# Nanobody changes across the interface with a Campylobacter DUF7768 domain-containing protein

The target is the DUF7768 domain-containing protein from Campylobacter, and the binder is a nanobody.

Target sequence: MAKLVFVSTPYASIKCKDRDKNYIAKNIALEACHQVRLNGYEPISPVLAWMDVYSELEREKVMKNCEELMRACRYYYFYPCEFSQNSKGMAYERKIARELGVTELKFSIFD

Starting nanobody, the first template: QVQLQESGGGLVQPGGSLRLSCAASGTTFRMRFVGWYRQAPGKERELVASIGLAGALYYAESVEGRFTISRDNVKNTLYLQMNSLKPEDTAMYYCRDFIRGSWGQGTQVTVSS

Co-folded model of the target and the binder:
């Protein structure tokens, strides 16, 4: 049985130069996916999947894609970093997960 | 909380070398996504080099081939080896932990004849 996990990480809430934002967002998403794998689950990250595919003008389409992806996931993971608390995208994803009954996984990322 | 402390800055002539260190203190904290920024007078901070979780390295074009980032997980210390220094490398250098959003207080590097 697939233990597929929606990996929720920040993008728009990362305030810096655009080039650095994409690099930072990608690495945060990779770190979050690594934590999911270390705990025996299978990650899928909207940031890694669509950051280089859609423009900022297509944000609503990406949000709709995220809703469809969430329906296919058994779990979701809200990655706790400094940019996460002010992320409207992550807050929306958490809201959708709760409406759909998708279970939130929590892992310690600090030793 | 984790505290980051930079050291190793100083005054050096062009072509010289410096090695910056960033020590992390606090509870059992590991540096997982970490890097170096610099800020020259009148400019914004810029990312100079970083190490991602899987060891992926990033270097700004202006420093590639001259600077080397590394990390010692036992000592929980991040390093920046700076070779072939140029006057345009003059800046305050900051260590950052991207996961916690922590910054050090900075160490000054001045490259001048």

Nothing here was measured: the structures are computed models, and each effect was judged by comparing how a structure prediction model scored the interfaces.

## CDR3 positions 98 to 100 and CDR1 Arg32

The first mutant combined three neighboring CDR3 changes: Phe98 to Tyr, Ile99 to Trp and Arg100 to Gln. Under this trio, the interface with the target was predicted to become weaker. In the template, binder Phe98 packed against target Ile24, Ile99 against target Glu31 and Tyr79, and Arg100 against target Phe110. The model could not place the three new side chains reliably, so the contacts do not explain the loss, and no single change can be blamed. The template stayed as it was.

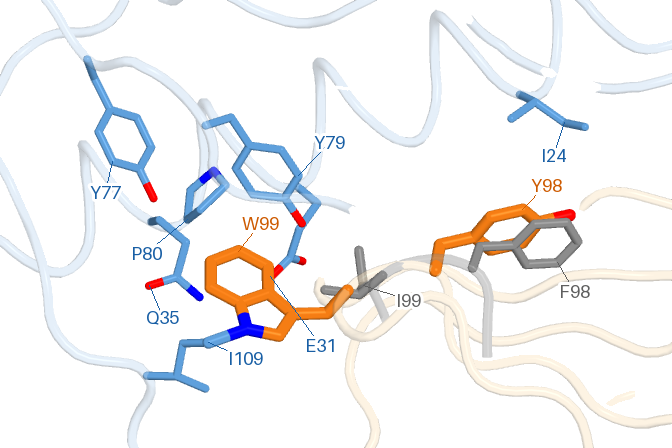
Close-up of the binder changes Ile99 to Trp and Phe98 to Tyr near target Ile24, Glu31 and Tyr79, with old side chains in gray, new ones in orange and target residues in blue. In every panel, a dashed line is a polar contact in that particular model; a bond that most other predictions lack is treated as absent in the text.

The next mutant carried one change, Ile99 to Ala in CDR3. The takeaway was a prediction that binding would hold steady. Isoleucine had packed on target Glu31 and Tyr79; the much smaller alanine only grazed those two residues, along with target Pro80 and Cys81. The likely inference is that the bulk of Ile99 contributed little to this interface. The template was kept.

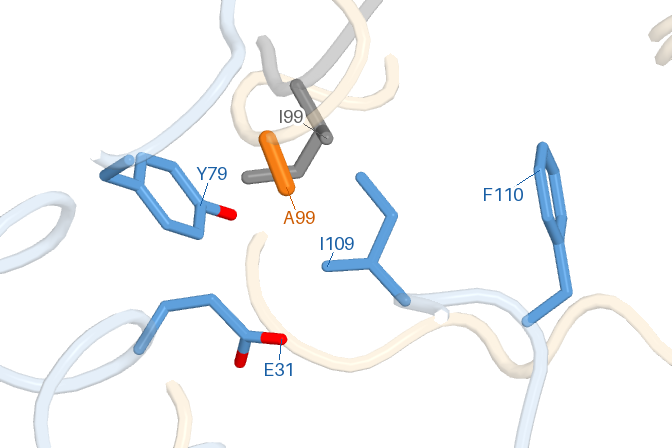
Close-up of the binder change Ile99 to Ala, with target Glu31, Tyr79, Ile109 and Phe110 drawn.

In CDR1, a mutant took Arg32 to Gly. Put simply, this change was predicted to leave the binder sticking to the target just as before. Arg32 had formed a salt bridge with target Glu31, and glycine, with no side chain, made no lasting contact. Elsewhere, the backbone of binder Ile99 gained a hydrogen bond with the backbone of target Glu82, which may have made up for the missing charge pair. The template did not change.

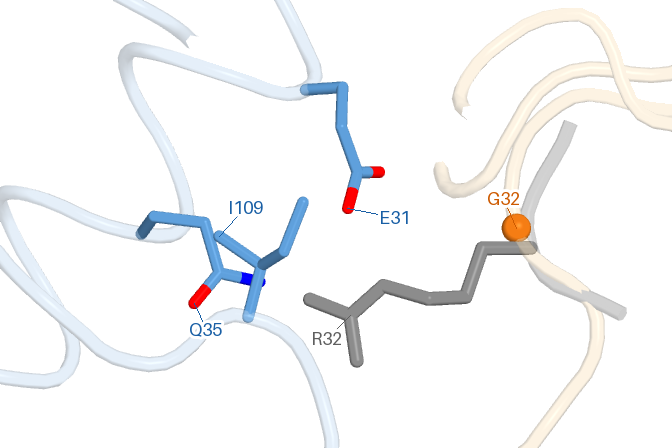
Close-up of the binder change Arg32 to Gly, with target Glu31, Gln35 and Ile109 drawn.

Back in CDR3, a mutant changed Phe98 to Ser. Under this change, predicted affinity for the target went down. Phe98 had laid its aromatic ring against target Ile24. The position of Ser98 could not be modelled with confidence, so its new contacts are unknown, but a small polar side chain probably cannot cover a greasy isoleucine as a phenylalanine does. The template kept Phe98.

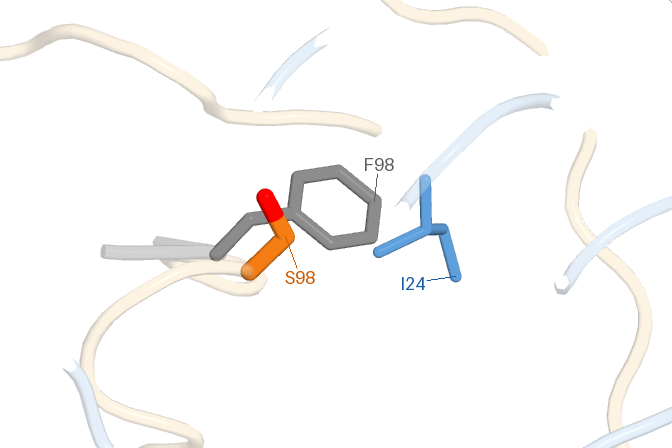
Close-up of the binder change Phe98 to Ser, laid onto the template's pose, with target Ile24 drawn.

Another mutant changed Ile99 to Tyr. With this change, the interface with the target was predicted to become neither stronger nor weaker. The isoleucine had rested on target Glu31 and Tyr79; where the larger, aromatic tyrosine went was uncertain in the model. As with alanine at this position, the outcome suggests that the size of the side chain mattered little here. The template still carried Ile99.

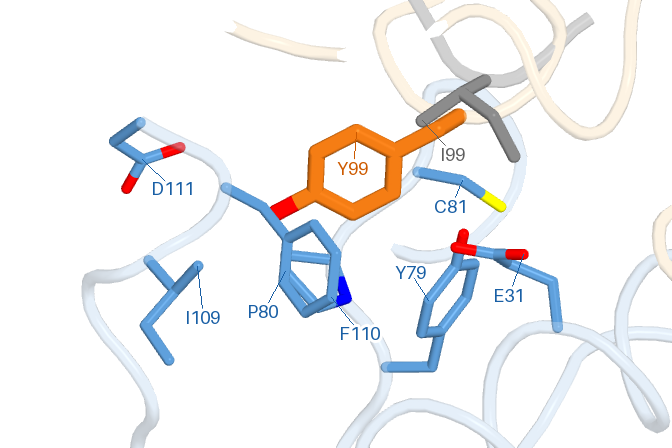
Close-up of the binder change Ile99 to Tyr, with target Glu31, Tyr79, Pro80 and Cys81 among the residues drawn.

Position 98 was changed again, this time Phe98 to Tyr alone. The takeaway was that binding was expected to hold steady. Phenylalanine had packed on target Ile24, and the model gave no dependable placement for the tyrosine. Tyrosine keeps the aromatic ring and adds only a hydroxyl group, which may be why it was tolerated where serine was not. The template remained the same.

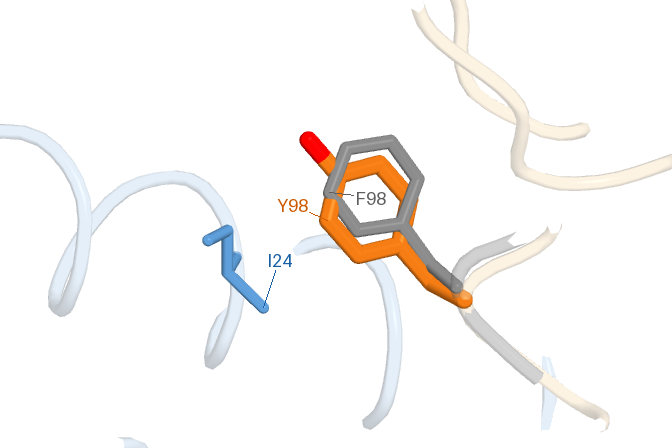
Close-up of the binder change Phe98 to Tyr, with target Ile24 drawn.

One more mutant at position 99 changed Ile99 to Arg. Put simply, the binder was predicted to stick to the target just as it had. This change swapped a greasy side chain beside target Glu31 and Tyr79 for a long, positively charged one, whose placement the model left unsettled. A charge near Glu31 might have been expected to help, but no gain appeared. The position seems permissive, and the template was retained.

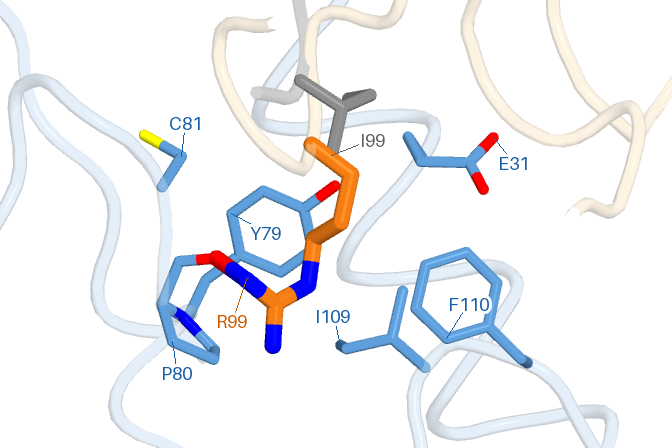
Close-up of the binder change Ile99 to Arg, with target Glu31, Tyr79, Pro80 and Cys81 among the residues drawn.

## CDR1 Phe33 and CDR2 along the target's Tyr23 helix

A CDR1 mutant changed Phe33 to Ser. Under this change, predicted affinity for the target went down. Phe33 had packed against four residues on one target helix: Tyr23, Ile24, Asn27 and Ile28. The model offered no trustworthy position for Ser33. Still, serine is small and polar, so it probably left much of that largely greasy patch uncovered. The template kept its phenylalanine.

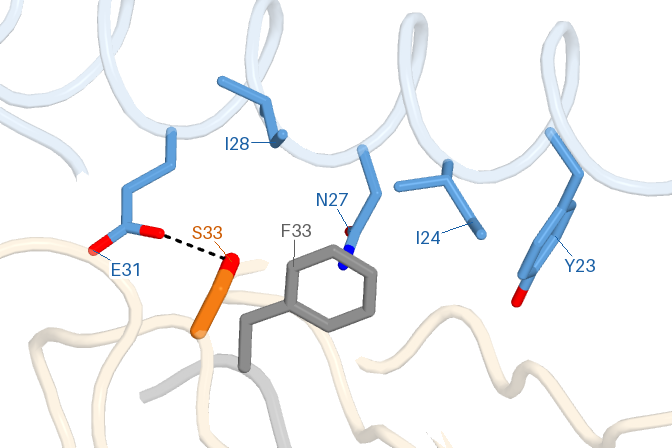
Close-up of the binder change Phe33 to Ser, with target Tyr23, Ile24, Asn27, Ile28 and Glu31 drawn.

The following mutant joined two CDR2 changes, Ser50 to Asn and Tyr58 to Gly, with one in CDR3, Phe98 to Ile. Under the three together, the interface with the target was predicted to become weaker. In the template, Ser50 hydrogen-bonded to and packed on target Tyr23, Tyr58 hydrogen-bonded to target Arg19 and packed on Arg19 and Tyr23, and Phe98 packed on target Ile24. None of the replacements could be placed with certainty. Losing the whole Tyr58 side chain may have hurt, but the changes were never separated. The template was unchanged.

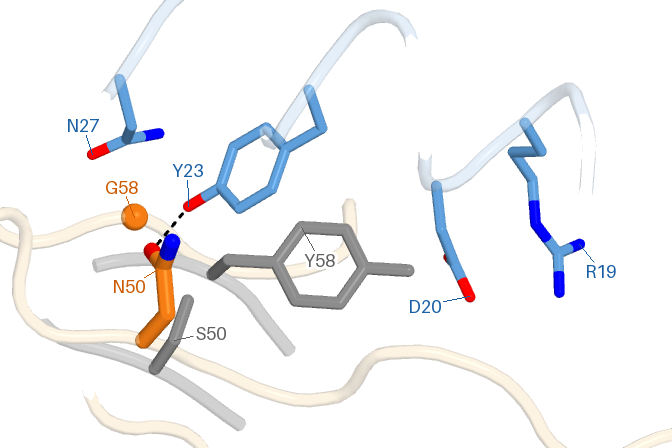
Close-up of the binder changes Tyr58 to Gly and Ser50 to Asn, with target Arg19, Asp20, Tyr23 and Asn27 drawn.

## CDR3 position 100 and the end of the target chain

In CDR3, a mutant changed Arg100 to Leu. The takeaway was that binding was predicted to improve. Both side chains packed on target Phe110, but the binder settled into a shifted pose. There, binder Phe29 also packed on Phe110, the Arg32 side chain hydrogen-bonded to the backbone of target Ile109, and the backbones of binder Ile99 and target Glu82 shared a hydrogen bond. Uncharged, greasy leucine probably suits an aromatic neighbor better than arginine does. This mutant became the template, so Leu100 was carried forward.

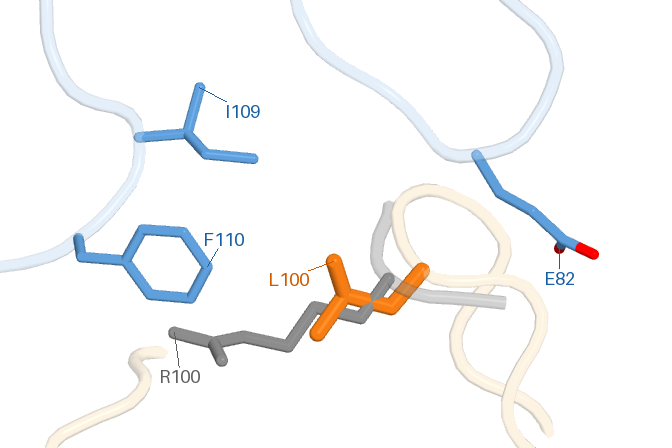
Close-up of the binder change Arg100 to Leu, with target Glu82, Ile109 and Phe110 drawn.

## CDR2 across target Asn27, Glu31 and His34

Three CDR2 changes came together in the next mutant: Gly52 to Asn, Leu53 to Val and Tyr58 to Lys. Put simply, they were predicted to make this binder stick to the target more tightly. Gly52 had merely brushed target Glu31, whereas Asn52 hydrogen-bonded to and packed on target Asn27. The backbone of Leu53 had hydrogen-bonded to Glu31; Val53 instead packed on Glu31 and His34. Position 58 packed on target Tyr23 before and after. The new polar pairing at Asn52 is a plausible source of the gain, but nothing isolates it. All three changes entered the template.

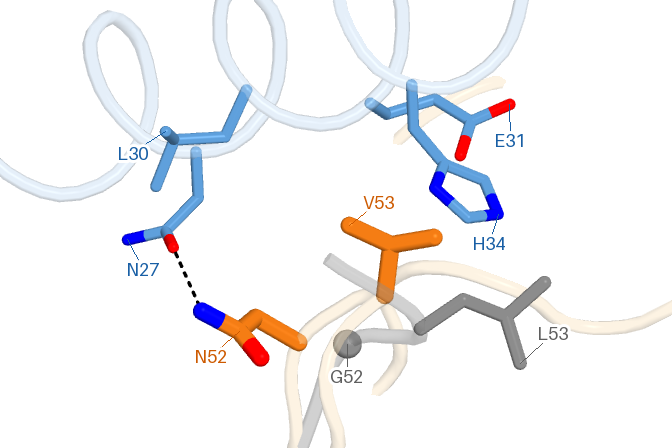
Close-up of the binder changes Leu53 to Val and Gly52 to Asn, with target Asn27, Leu30, Glu31 and His34 drawn.

## CDR1 Phe33 and CDR3 Arg96

Phe33 in CDR1 was changed again, now to Met. Under Phe33 to Met, predicted affinity for the target fell sharply. The phenylalanine still covered target Tyr23, Ile24, Asn27 and Ile28 in the template, and the methionine had no reliable modelled position. Methionine is greasy and fairly large, so greasiness alone was evidently not enough. With serine also predicted to be worse, the aromatic ring itself may be what this patch needs. The template held on to Phe33.

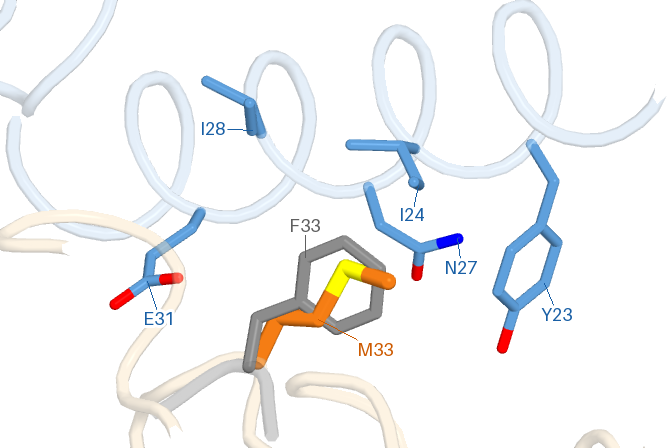
Close-up of the binder change Phe33 to Met, with target Tyr23, Ile24, Asn27, Ile28 and Glu31 drawn.

A CDR3 mutant changed Arg96 to Gly. With this change, the interface with the target was predicted to become far weaker. The Arg96 side chain had hydrogen-bonded to the backbone of target Lys15; glycine made no lasting contact. Binder Thr28 gained packing on target Phe110 and Ile99 on target Ile28, while Phe29 lost its packing on Phe110 and Ser50 its packing on Tyr23. The likeliest inference is that glycine, lacking a side chain, could not replace the arginine's polar contact. The template kept Arg96.

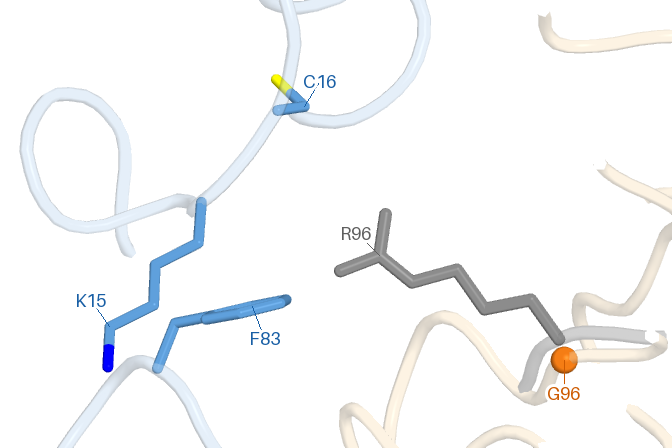
Close-up of the binder change Arg96 to Gly, with target Lys15, Cys16 and Phe83 drawn.

## CDR3 positions 100 and 101 beside target Glu82 and Phe110

Next, a mutant changed Leu100 to Pro. The takeaway was that binding was predicted to deteriorate badly. Proline still packed on target Phe110, and binder Val53 gained packing on target Leu30. Arg96 exchanged its hydrogen bond with the Lys15 backbone for a salt bridge with target Glu82. Against that, Arg32 lost its hydrogen bond to the Ile109 backbone, and Phe33 its packing on Ile28. Proline's rigid ring may have forced the loop into a less suitable shape. The template kept Leu100.

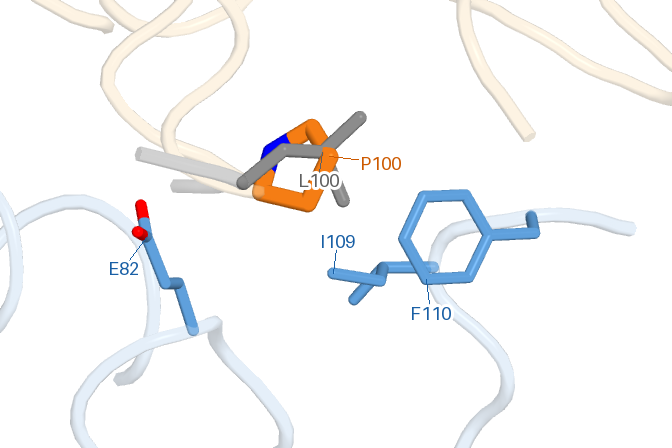
Close-up of the binder change Leu100 to Pro, with target Glu82, Ile109 and Phe110 drawn.

A further mutant changed Leu100 to Arg, restoring the original residue in the newer template. Put simply, the binder was predicted to stick to the target less tightly. Arg100 still packed on target Phe110, but binder Phe29 no longer did, and Ile99 lost its packing on target Cys81. This agrees with the earlier reverse change and again suggests that a charged side chain suits this greasy spot less well. Leu100 stayed in the template.

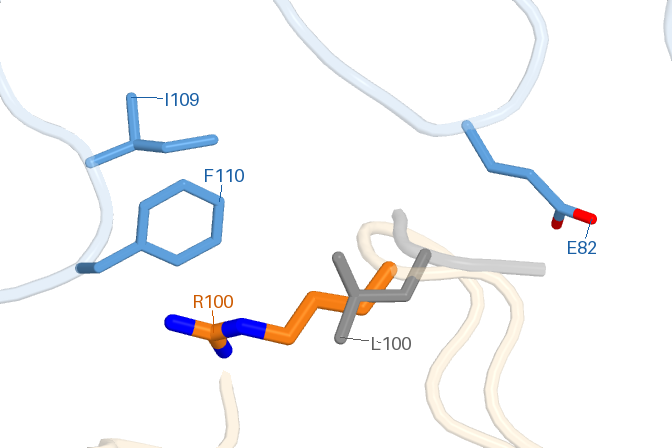
Close-up of the binder change Leu100 to Arg, with target Glu82, Ile109 and Phe110 drawn.

At the neighboring position, a mutant changed Gly101 to Val. Under this change, predicted affinity for the target went down. Gly101 had only skimmed target Glu82 and Phe83, while Val101 packed on both. More contact therefore came with a worse prediction, which the contacts alone do not explain. One possibility is that the loop relied on glycine's unusual backbone freedom. The template kept Gly101.

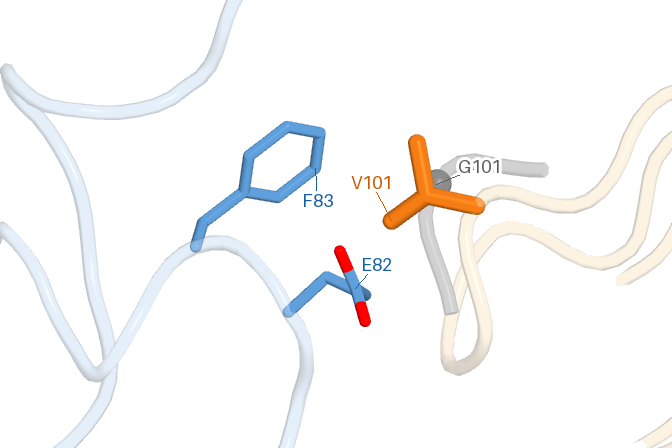
Close-up of the binder change Gly101 to Val, with target Glu82 and Phe83 drawn.

The same glycine was then changed to proline. Under Gly101 to Pro, the interface with the target was predicted to become much weaker. Pro101 made only slight contact with Glu82. Val53 gained packing on target Leu30, binder Val2 on target Phe110, and Arg96 a salt bridge with Glu82. However, framework Glu44 lost both its salt bridge with and its packing on target Lys17, and Ser50 lost its packing on Tyr23. Proline is the stiffest residue, which fits the idea that this position needs flexibility. The template was unaltered.

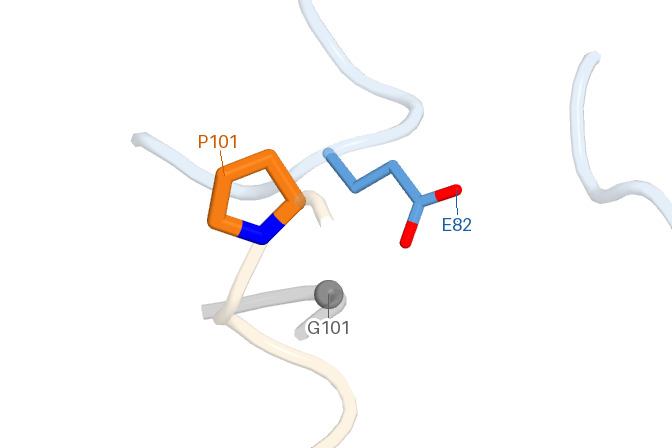
Close-up of the binder change Gly101 to Pro, with the old binder laid onto the new pose and target Glu82 drawn.

## CDR2 position 54 and CDR1 position 28

In CDR2, a mutant changed Ala54 to Tyr. The takeaway was that binding was predicted to improve. Ala54 had no lasting contact with the target, but Tyr54 packed on target Leu30 and His34. The large aromatic side chain probably covered surface that the small alanine could not reach. This mutant became the template, carrying Tyr54 forward alongside the earlier changes.

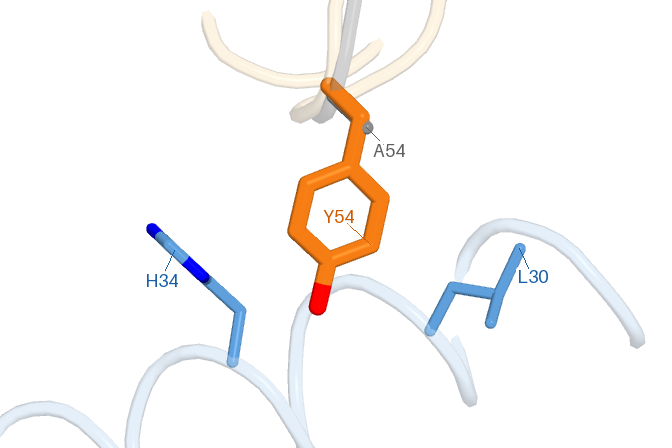
Close-up of the binder change Ala54 to Tyr, with target Leu30 and His34 drawn.

A CDR1 mutant changed Thr28 to Gly. Put simply, the binder was predicted to stick to the target just as before. Thr28 had packed on target Asp111; Gly28 instead formed a backbone-to-backbone hydrogen bond with the same residue, while binder Phe29 lost its packing on target Ile109. The new hydrogen bond may have balanced the lost packing. The template kept Thr28.

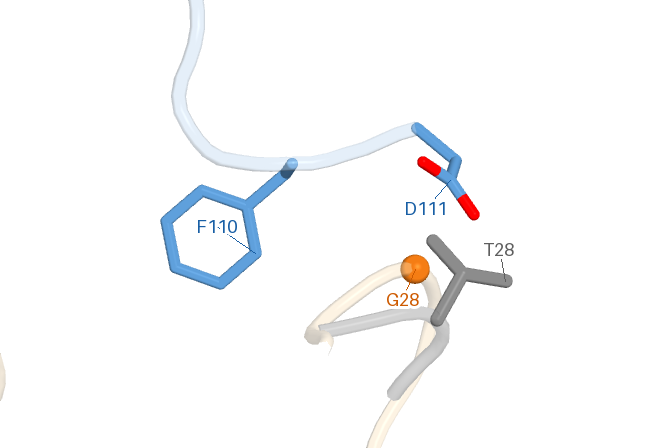
Close-up of the binder change Thr28 to Gly, with target Phe110 and Asp111 drawn.

## The final design and what this target wants

The best design was therefore the template with Asn52, Val53, Tyr54, Lys58 and Leu100, predicted to bind far more strongly than the starting nanobody.

Final nanobody: QVQLQESGGGLVQPGGSLRLSCAASGTTFRMRFVGWYRQAPGKERELVASINVYGALKYAESVEGRFTISRDNVKNTLYLQMNSLKPEDTAMYYCRDFILGSWGQGTQVTVSS

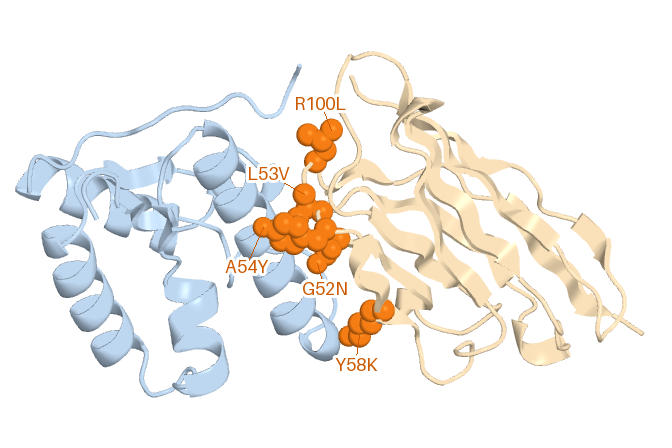
The whole final complex, with the target in pale blue, the binder in pale orange and the side chains that differ from the start shown as orange spheres.

The predictions favor a binder built around an aromatic residue at position 33, set against target Tyr23, Ile24, Asn27 and Ile28; serine and methionine both fared worse there. Position 98, facing Ile24, also seems to want an aromatic ring: tyrosine was tolerated and serine was not, while isoleucine was tried only in company. Arginine at position 96 is worth keeping for its polar contact with the target, since glycine was predicted to be far worse.

In CDR2, a large aromatic side chain at position 54 is favored for covering Leu30 and His34. Asparagine at 52, valine at 53 and lysine at 58 are favored as a set, with their separate shares unknown.

At position 100, the predictions favor leucine over arginine and advise against proline, although Leu100 itself showed no lasting contact in the final model. Its benefit may thus be partly indirect. Glycine at 101 is best left alone, since valine and proline both weakened the predicted interface, even though valine added contact.

Other positions look more forgiving. Ile99 accepted alanine, tyrosine and arginine with little predicted effect, and Thr28 accepted glycine. Arg32 also accepted glycine, but only in the starting design; it was not tested again after the pose shifted.